Q: What is the target, and where does the binder sit?

A: It is a lipoyl-binding domain-containing protein from Planctomycetota. The site is a largely hydrophobic helical surface, bordered by charged side chains, loops and a strand. All structures and binding outcomes here are computed predictions, not measurements.

Q: The target sequence is: MAYEESGHETLITEKLDDIEDFLESFISNLLEQLEEKGERKFWIIAPVSGKIHYWYRTSGYVTFGELLCKIDSNVEEQDRRPPMLHEVESPAKGTLFIMSQYKDKGDSVYGGSPIAYVVGGSEPF

The starting minibinder, 87 residues long, is: LRKLIRKFRRTGAKLAKEAIKAAKKDPKNKEKILENYVDQIGIEGQKFLKEVVRSLGSKLTKKNVLEVAKAVKEVLPLATEVVKALQ

In silico complex, binder last:
Amino acid sequence: MAYEESGHETLITEKLDDIEDFLESFISNLLEQLEEKGERKFWIIAPVSGKIHYWYRTSGYVTFGELLCKIDSNVEEQDRRPPMLHEVESPAKGTLFIMSQYKDKGDSVYGGSPIAYVVGGSEPF
Amino acid sequence: LRKLIRKFRRTGAKLAKEAIKAAKKDPKNKEKILENYVDQIGIEGQKFLKEVVRSLGSKLTKKNVLEVAKAVKEVLPLATEVVKALQ
């Protein structure tokens, strides 16, 4: 009982840290895009830590709200919990580029980390 | 934008109240209640930011984004305090 609480408390704190990192990174991304001149990249930020489950889009033009991939946050082998999939949707329109270290199923990601980017046209959003 | 920020703040407060109430009613499951609360905060935060971009689009300004940041900075510390209080 006490050991499970200690392990569970660590998981909850890590989840909250990942959420904070994601939200802050998303906001920073918006500010950068509004101030940036020249080539605009809108970074796709992982909302949770885990492993890439599947990329539904791997290249080409994407639109706002389009599903790009899912991340499985239940990755501890000892836990054997069923997958918990988190949707990653494009926050912008433009051409999708996936960073090479995250393109395959099973690649590890950290919440708040950029995993892809969209290169937009003349408008930032 | 003011409407979206108000909704997000209200949702944050509602989720906190629900988590505290549920944890008092069922203390043996408080850790599951906390995990669900944190998951819900993440979901609502993502939803909020996506709604802001969808609703404003090219009308986004630095001033608007800083207002959004302020709302996020109000809800996140509340979540941290709830987690600390109930653990």

How do they meet?

A: The binder's second and third helices cover target residues including Leu23, Phe26, Ile27 and Leu30. Each variant is compared with the template, the best design so far, initially this starting sequence.

Q: Were the binder to carry Leu34Tyr + Ala69Val, how would it fare?

A: Likely worse than the template. Binder position 34, in helix 2, only grazes target Ile12 either way, and position 69, in helix 3, stays against target Ile27. Nearby, binder Val65 and Leu66 lose contacts with target leucines. The bulkier valine may nudge helix 3 away, though the tyrosine could also be responsible.

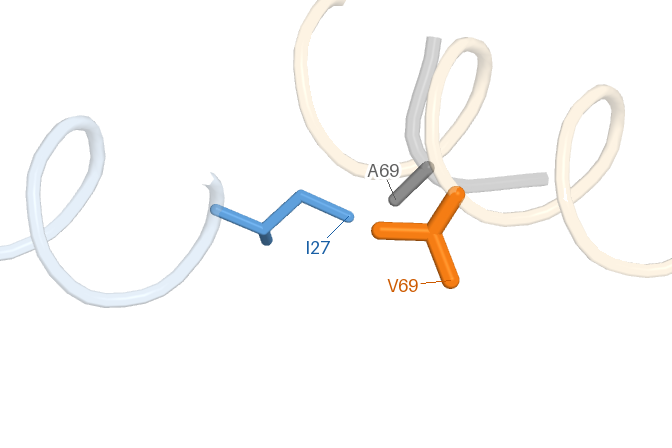
Ala69Val beside target Ile27, with the old side chain gray, the new one orange and the target blue. Throughout, dashed lines are the polar contacts of just the one model drawn; the text goes by what most predictions agree on, which may be fewer bonds.

Q: Judge Val53Phe + Gly57Trp: does binding drop?

A: Yes, predicted binding drops sharply. In the template, binder Val53 nestles among target Phe26, Leu30, Phe64 and Phe125, while the binder's loop residue Gly57 just brushes Phe125. The variant cannot be placed reliably, so its contacts are unknown. Two large aromatics may overcrowd a region that valine already fills.

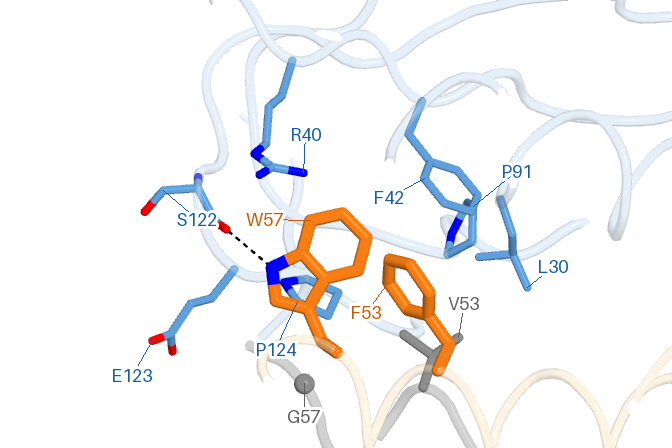
Val53Phe + Gly57Trp, with target residues including Leu30, Pro91 and Glu123.

Q: Following Gln46Met + Ser58Val, how does the binder compare with the template?

A: It is predicted to bind far worse. Binder Gln46, in helix 2, originally rests on target Phe22, and loop residue Ser58 hardly reaches target Glu123. Both changes remove hydrogen-bonding groups, but no dependable arrangement emerges, and the old contacts do not explain so large a loss.

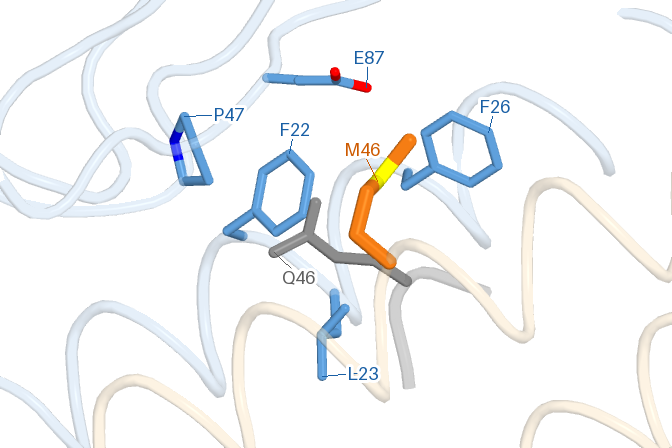
Gln46Met, with target Phe22, Leu23, Phe26, Pro47 and Glu87.

Q: Does Glu35Ala + Leu76Lys make the binder less effective?

A: No, it is predicted to be about equally effective, so the template stays. Alanine at binder position 35 gives up salt bridges to target Lys15 and Arg81. On helix 3, Lys76 loses leucine's contact with target Leu23 but pairs with target Asp17 and Glu20. The new charge pairs may offset the lost ones.

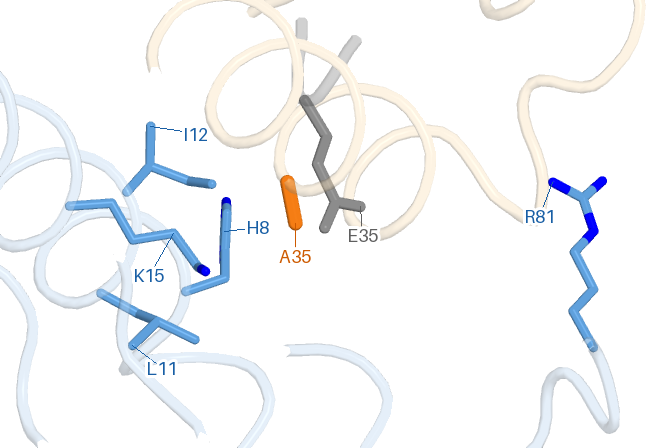
Glu35Ala, with target His8, Leu11, Ile12, Lys15 and Arg81.

Q: Is Gly42Phe + Leu76Phe worse at binding than the template?

A: Yes, far worse in the prediction. Binder Gly42, in helix 2, originally skims target Ile19, while Leu76 lies against target Glu20 and Leu23. The variant has no trustworthy placement. Glycine lets helices approach closely, so a ring there, or at 76, could hold the partners apart.

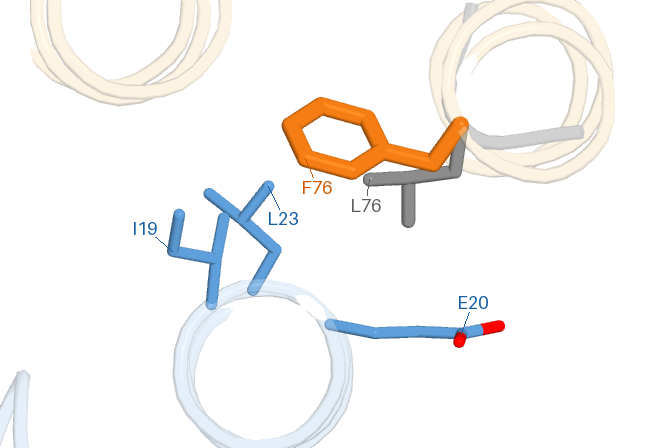
Leu76Phe, with target Ile19, Glu20 and Leu23.

Q: Does Glu31Leu + Val65Glu give the target a stronger partner?

A: No, a much weaker one is expected. In the template, binder Glu31 makes a backbone hydrogen bond with target His8, and Val65 sits among target Leu30, Leu31 and Leu34. The new contacts are uncertain. Burying a carboxylate among leucines is a plausible cost, although neither change is tested alone.

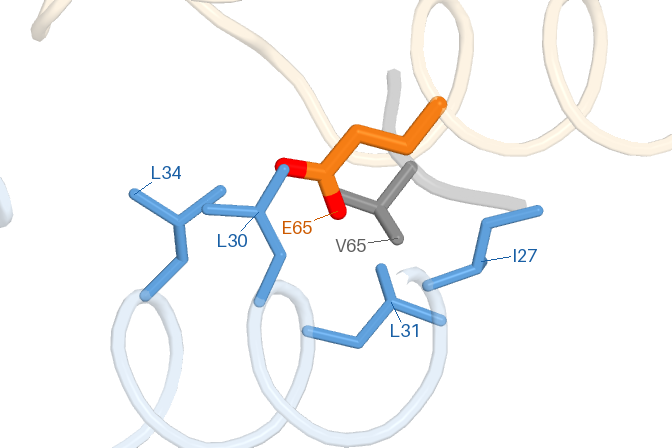
Val65Glu, with target Ile27, Leu30, Leu31 and Leu34.

Q: How would a binder carrying Gly45Trp + Leu49Ile fare?

A: Likely worse than the template. On helix 2, Trp45 settles against target Ile19 and Leu23, where glycine offered almost nothing. However, Ile49 keeps only target Phe26, losing Leu23, and binder Val53 loses target Phe26 and Leu30. Added bulk or altered branching seems to disturb packing farther along the helix.

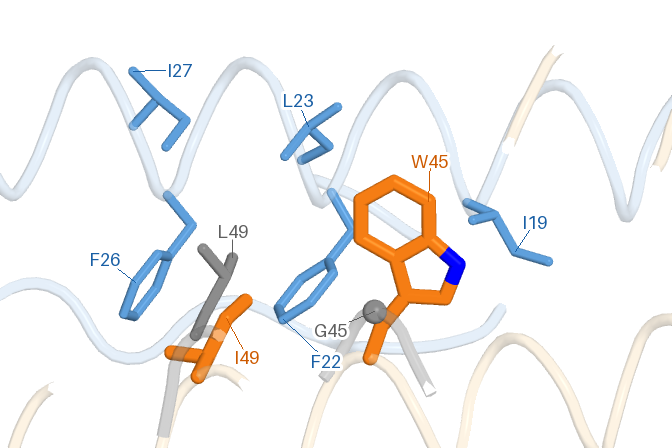
Gly45Trp + Leu49Ile, with target Ile19, Phe22, Leu23, Phe26 and Ile27.

Q: Consider Ile5Ala + Arg6Lys: does binding drop?

A: No, predicted binding holds steady, and the template is unchanged. Both positions lie in helix 1, with no lasting target contact before or after. That probably explains why trimming one side chain and exchanging one positive group for another matters little, despite small packing shifts elsewhere.

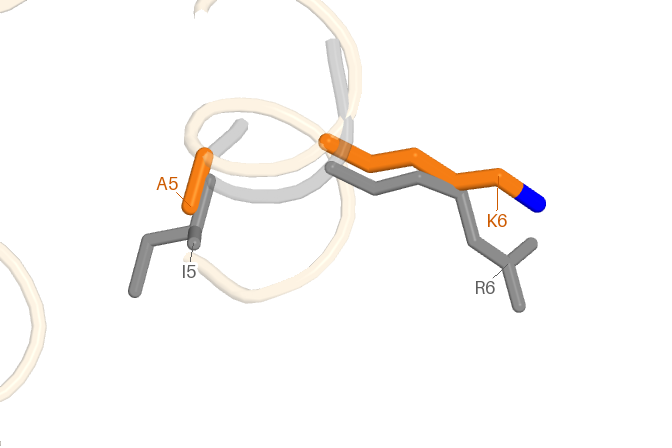
Ile5Ala + Arg6Lys, with no target residue near enough to draw.

Q: After Asp39Ser + Gln46Leu, how does binding compare?

A: It is modelled as worse than the template's. Serine cannot supply the salt bridge that binder Asp39 makes with target Lys15, and leucine replaces the polar glutamine beside target Phe22. Losing charge or polarity on helix 2 may be the cost, but the variant's position is too uncertain to tell.

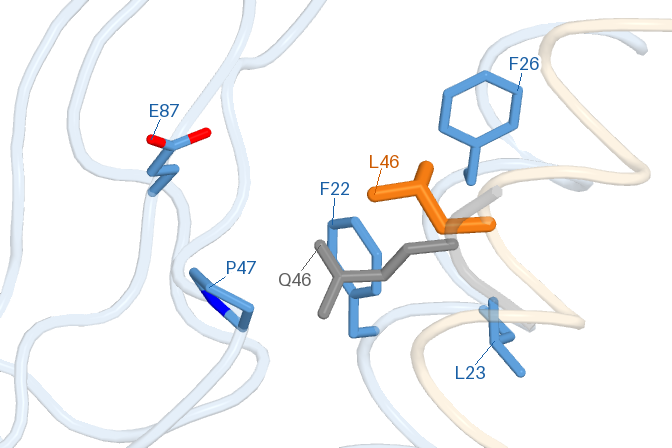
Gln46Leu, with target Phe22, Leu23, Phe26, Pro47 and Glu87.

Q: Does Lys50Ala + Gln87Ala render the binder less effective?

A: Yes, far less effective, by prediction. In the template, Lys50 on helix 2 forms a salt bridge with target Glu89, and the terminal Gln87 lies against target Glu9, hydrogen-bonding to its backbone. No convincing complex emerges for the variant. Alanines presumably remove these interactions while offering little in return.

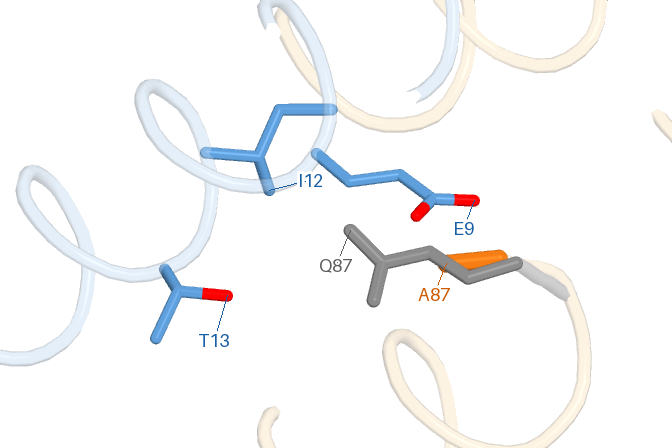
Gln87Ala, laid onto the template's pose, with target Glu9, Ile12 and Thr13.

Q: Is Thr61Ile + Thr80Ile a worse binder than the template?

A: Yes, it is computed to be much worse. Binder Thr61, in a loop, originally only grazes target Leu34, while Thr80 in helix 3 hydrogen-bonds to target Glu20. Isoleucine is larger and lacks the hydroxyl. Either difference could matter, and the variant's geometry is unresolved.

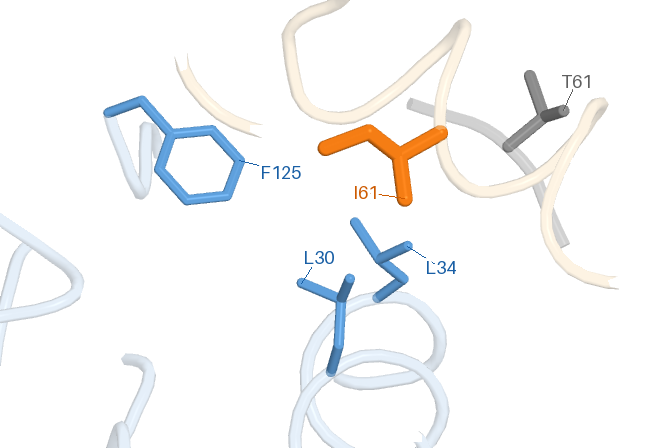
Thr61Ile, with target Leu30, Leu34 and Phe125.

Q: Would Glu31Phe + Arg54Asp give the target a stronger partner?

A: No, a weaker one is predicted. Phe31 trades the backbone hydrogen bond with target His8 for broader packing across target Glu5, His8, Glu9 and Ile12. Asp54 touches target Phe64, as arginine does. These contacts do not readily explain the decline, though a short acid may suit that aromatic ring less well than arginine.

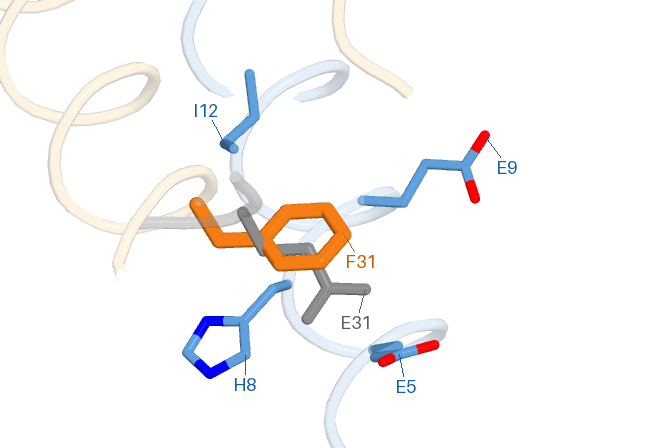
Glu31Phe, with target Glu5, His8, Glu9 and Ile12.

Q: Were the binder to carry Lys32Ile + Val65Thr, how would it do?

A: Likely on par with the template, which stays. Binder position 32 scarcely meets target His8 with either side chain. Thr65 keeps target Leu30 and Leu31 but loses Leu34. Being uncharged and shaped like valine, threonine may fit this patch where glutamate would not.

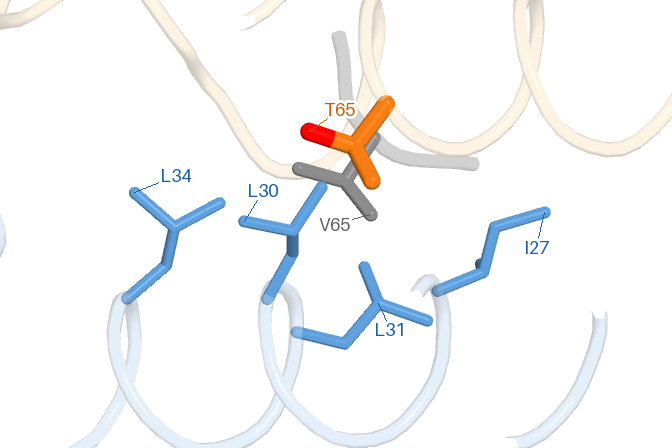
Val65Thr, with target Ile27, Leu30, Leu31 and Leu34.

Q: Judge Lys50Phe + Leu76Val: does binding drop?

A: No, predicted binding climbs, and this variant becomes the template. Phe50 gives up the salt bridge to target Glu89 but fits against target Phe26, Phe64, Glu89, Ser90 and Pro91. Val76 keeps target Glu20 and loses Leu23. The ring plausibly fills a partly aromatic pocket, repaying the lost charge pair as alanine could not, although valine may contribute too.

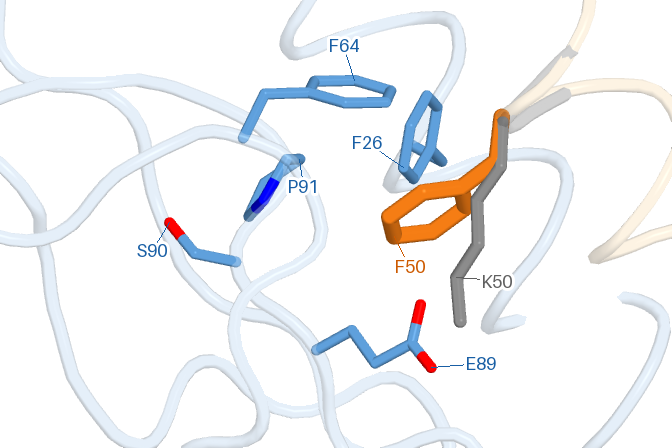
Lys50Phe, with target Phe26, Phe64, Glu89, Ser90 and Pro91.

Q: Following Glu31Gly + Gln46Arg, how does the binder compare with this new template?

A: It is predicted to bind better, and both changes carry forward. Gly31 gives up most contact with target His8 but removes a negative charge near target Glu9, while binder Glu35 gains a hydrogen bond to that histidine. Arg46 keeps target Phe22 and also reaches Pro47. Relieved repulsion, the longer polar side chain, or both may account for the gain.

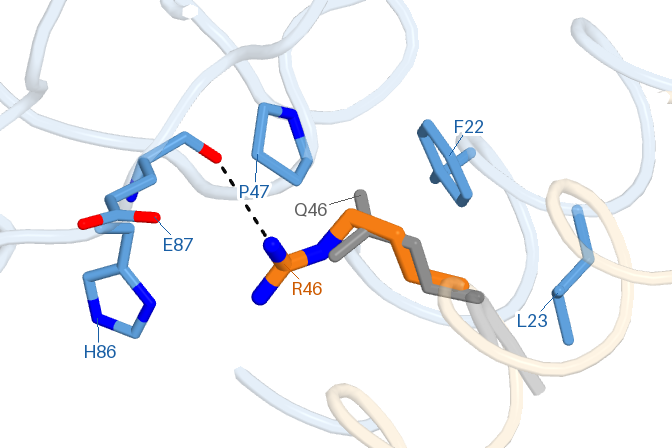
Gln46Arg, with target Phe22, Leu23, Pro47, His86 and Glu87.

Q: Does Arg54Ile + Val83Phe make the binder less effective?

A: Yes, it is expected to be far less effective. In the template, Arg54 leans on target Phe64, and Val83, late in helix 3, meets target Ile12. The variant yields no reliable structure of the complex. Isoleucine may lack arginine's reach, or phenylalanine may crowd the helix end.

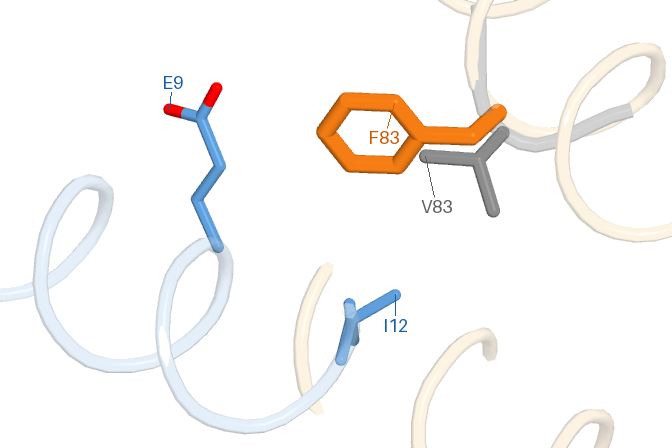
Val83Phe, laid onto the template's pose, with target Glu9 and Ile12.

Q: Which design comes out best overall?

A: The one carrying Glu31Gly + Gln46Arg + Lys50Phe + Leu76Val. It is predicted to bind far better than the start, with a confidently modelled interface.

Its sequence is: LRKLIRKFRRTGAKLAKEAIKAAKKDPKNKGKILENYVDQIGIEGRKFLFEVVRSLGSKLTKKNVLEVAKAVKEVVPLATEVVKALQ

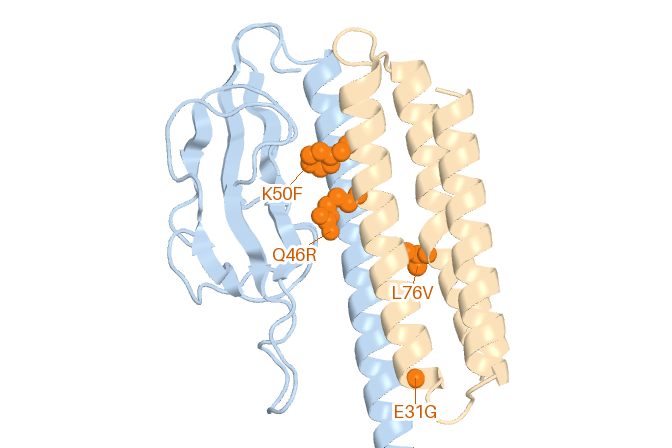
The final complex, with the target pale blue, the binder pale orange and the side chains that differ from the start as orange spheres.

Q: What does this target want from a binder?

A: The predictions favor a hydrophobic core of binder Leu49, Phe50, Val53, Val65, Ala69 and Val72, covering the target helix from Leu23 to Leu34 and the pocket beside target Phe64. Around it, binder Glu35, Asp39 and Lys62 pair with target Arg81, Lys15 and Glu35, respectively. The favored binder has an aromatic ring at 50, long polar arginines at 46 and 54, compact valines at 76 and 83, and glycine at 31.

The predictions disfavor variants with aromatic bulk at binder positions 42, 45, 53, 76 or 83, a negative charge at 65, or large hydrophobic side chains at 31 or 46. Because every change comes paired with another, each single-position preference remains an inference.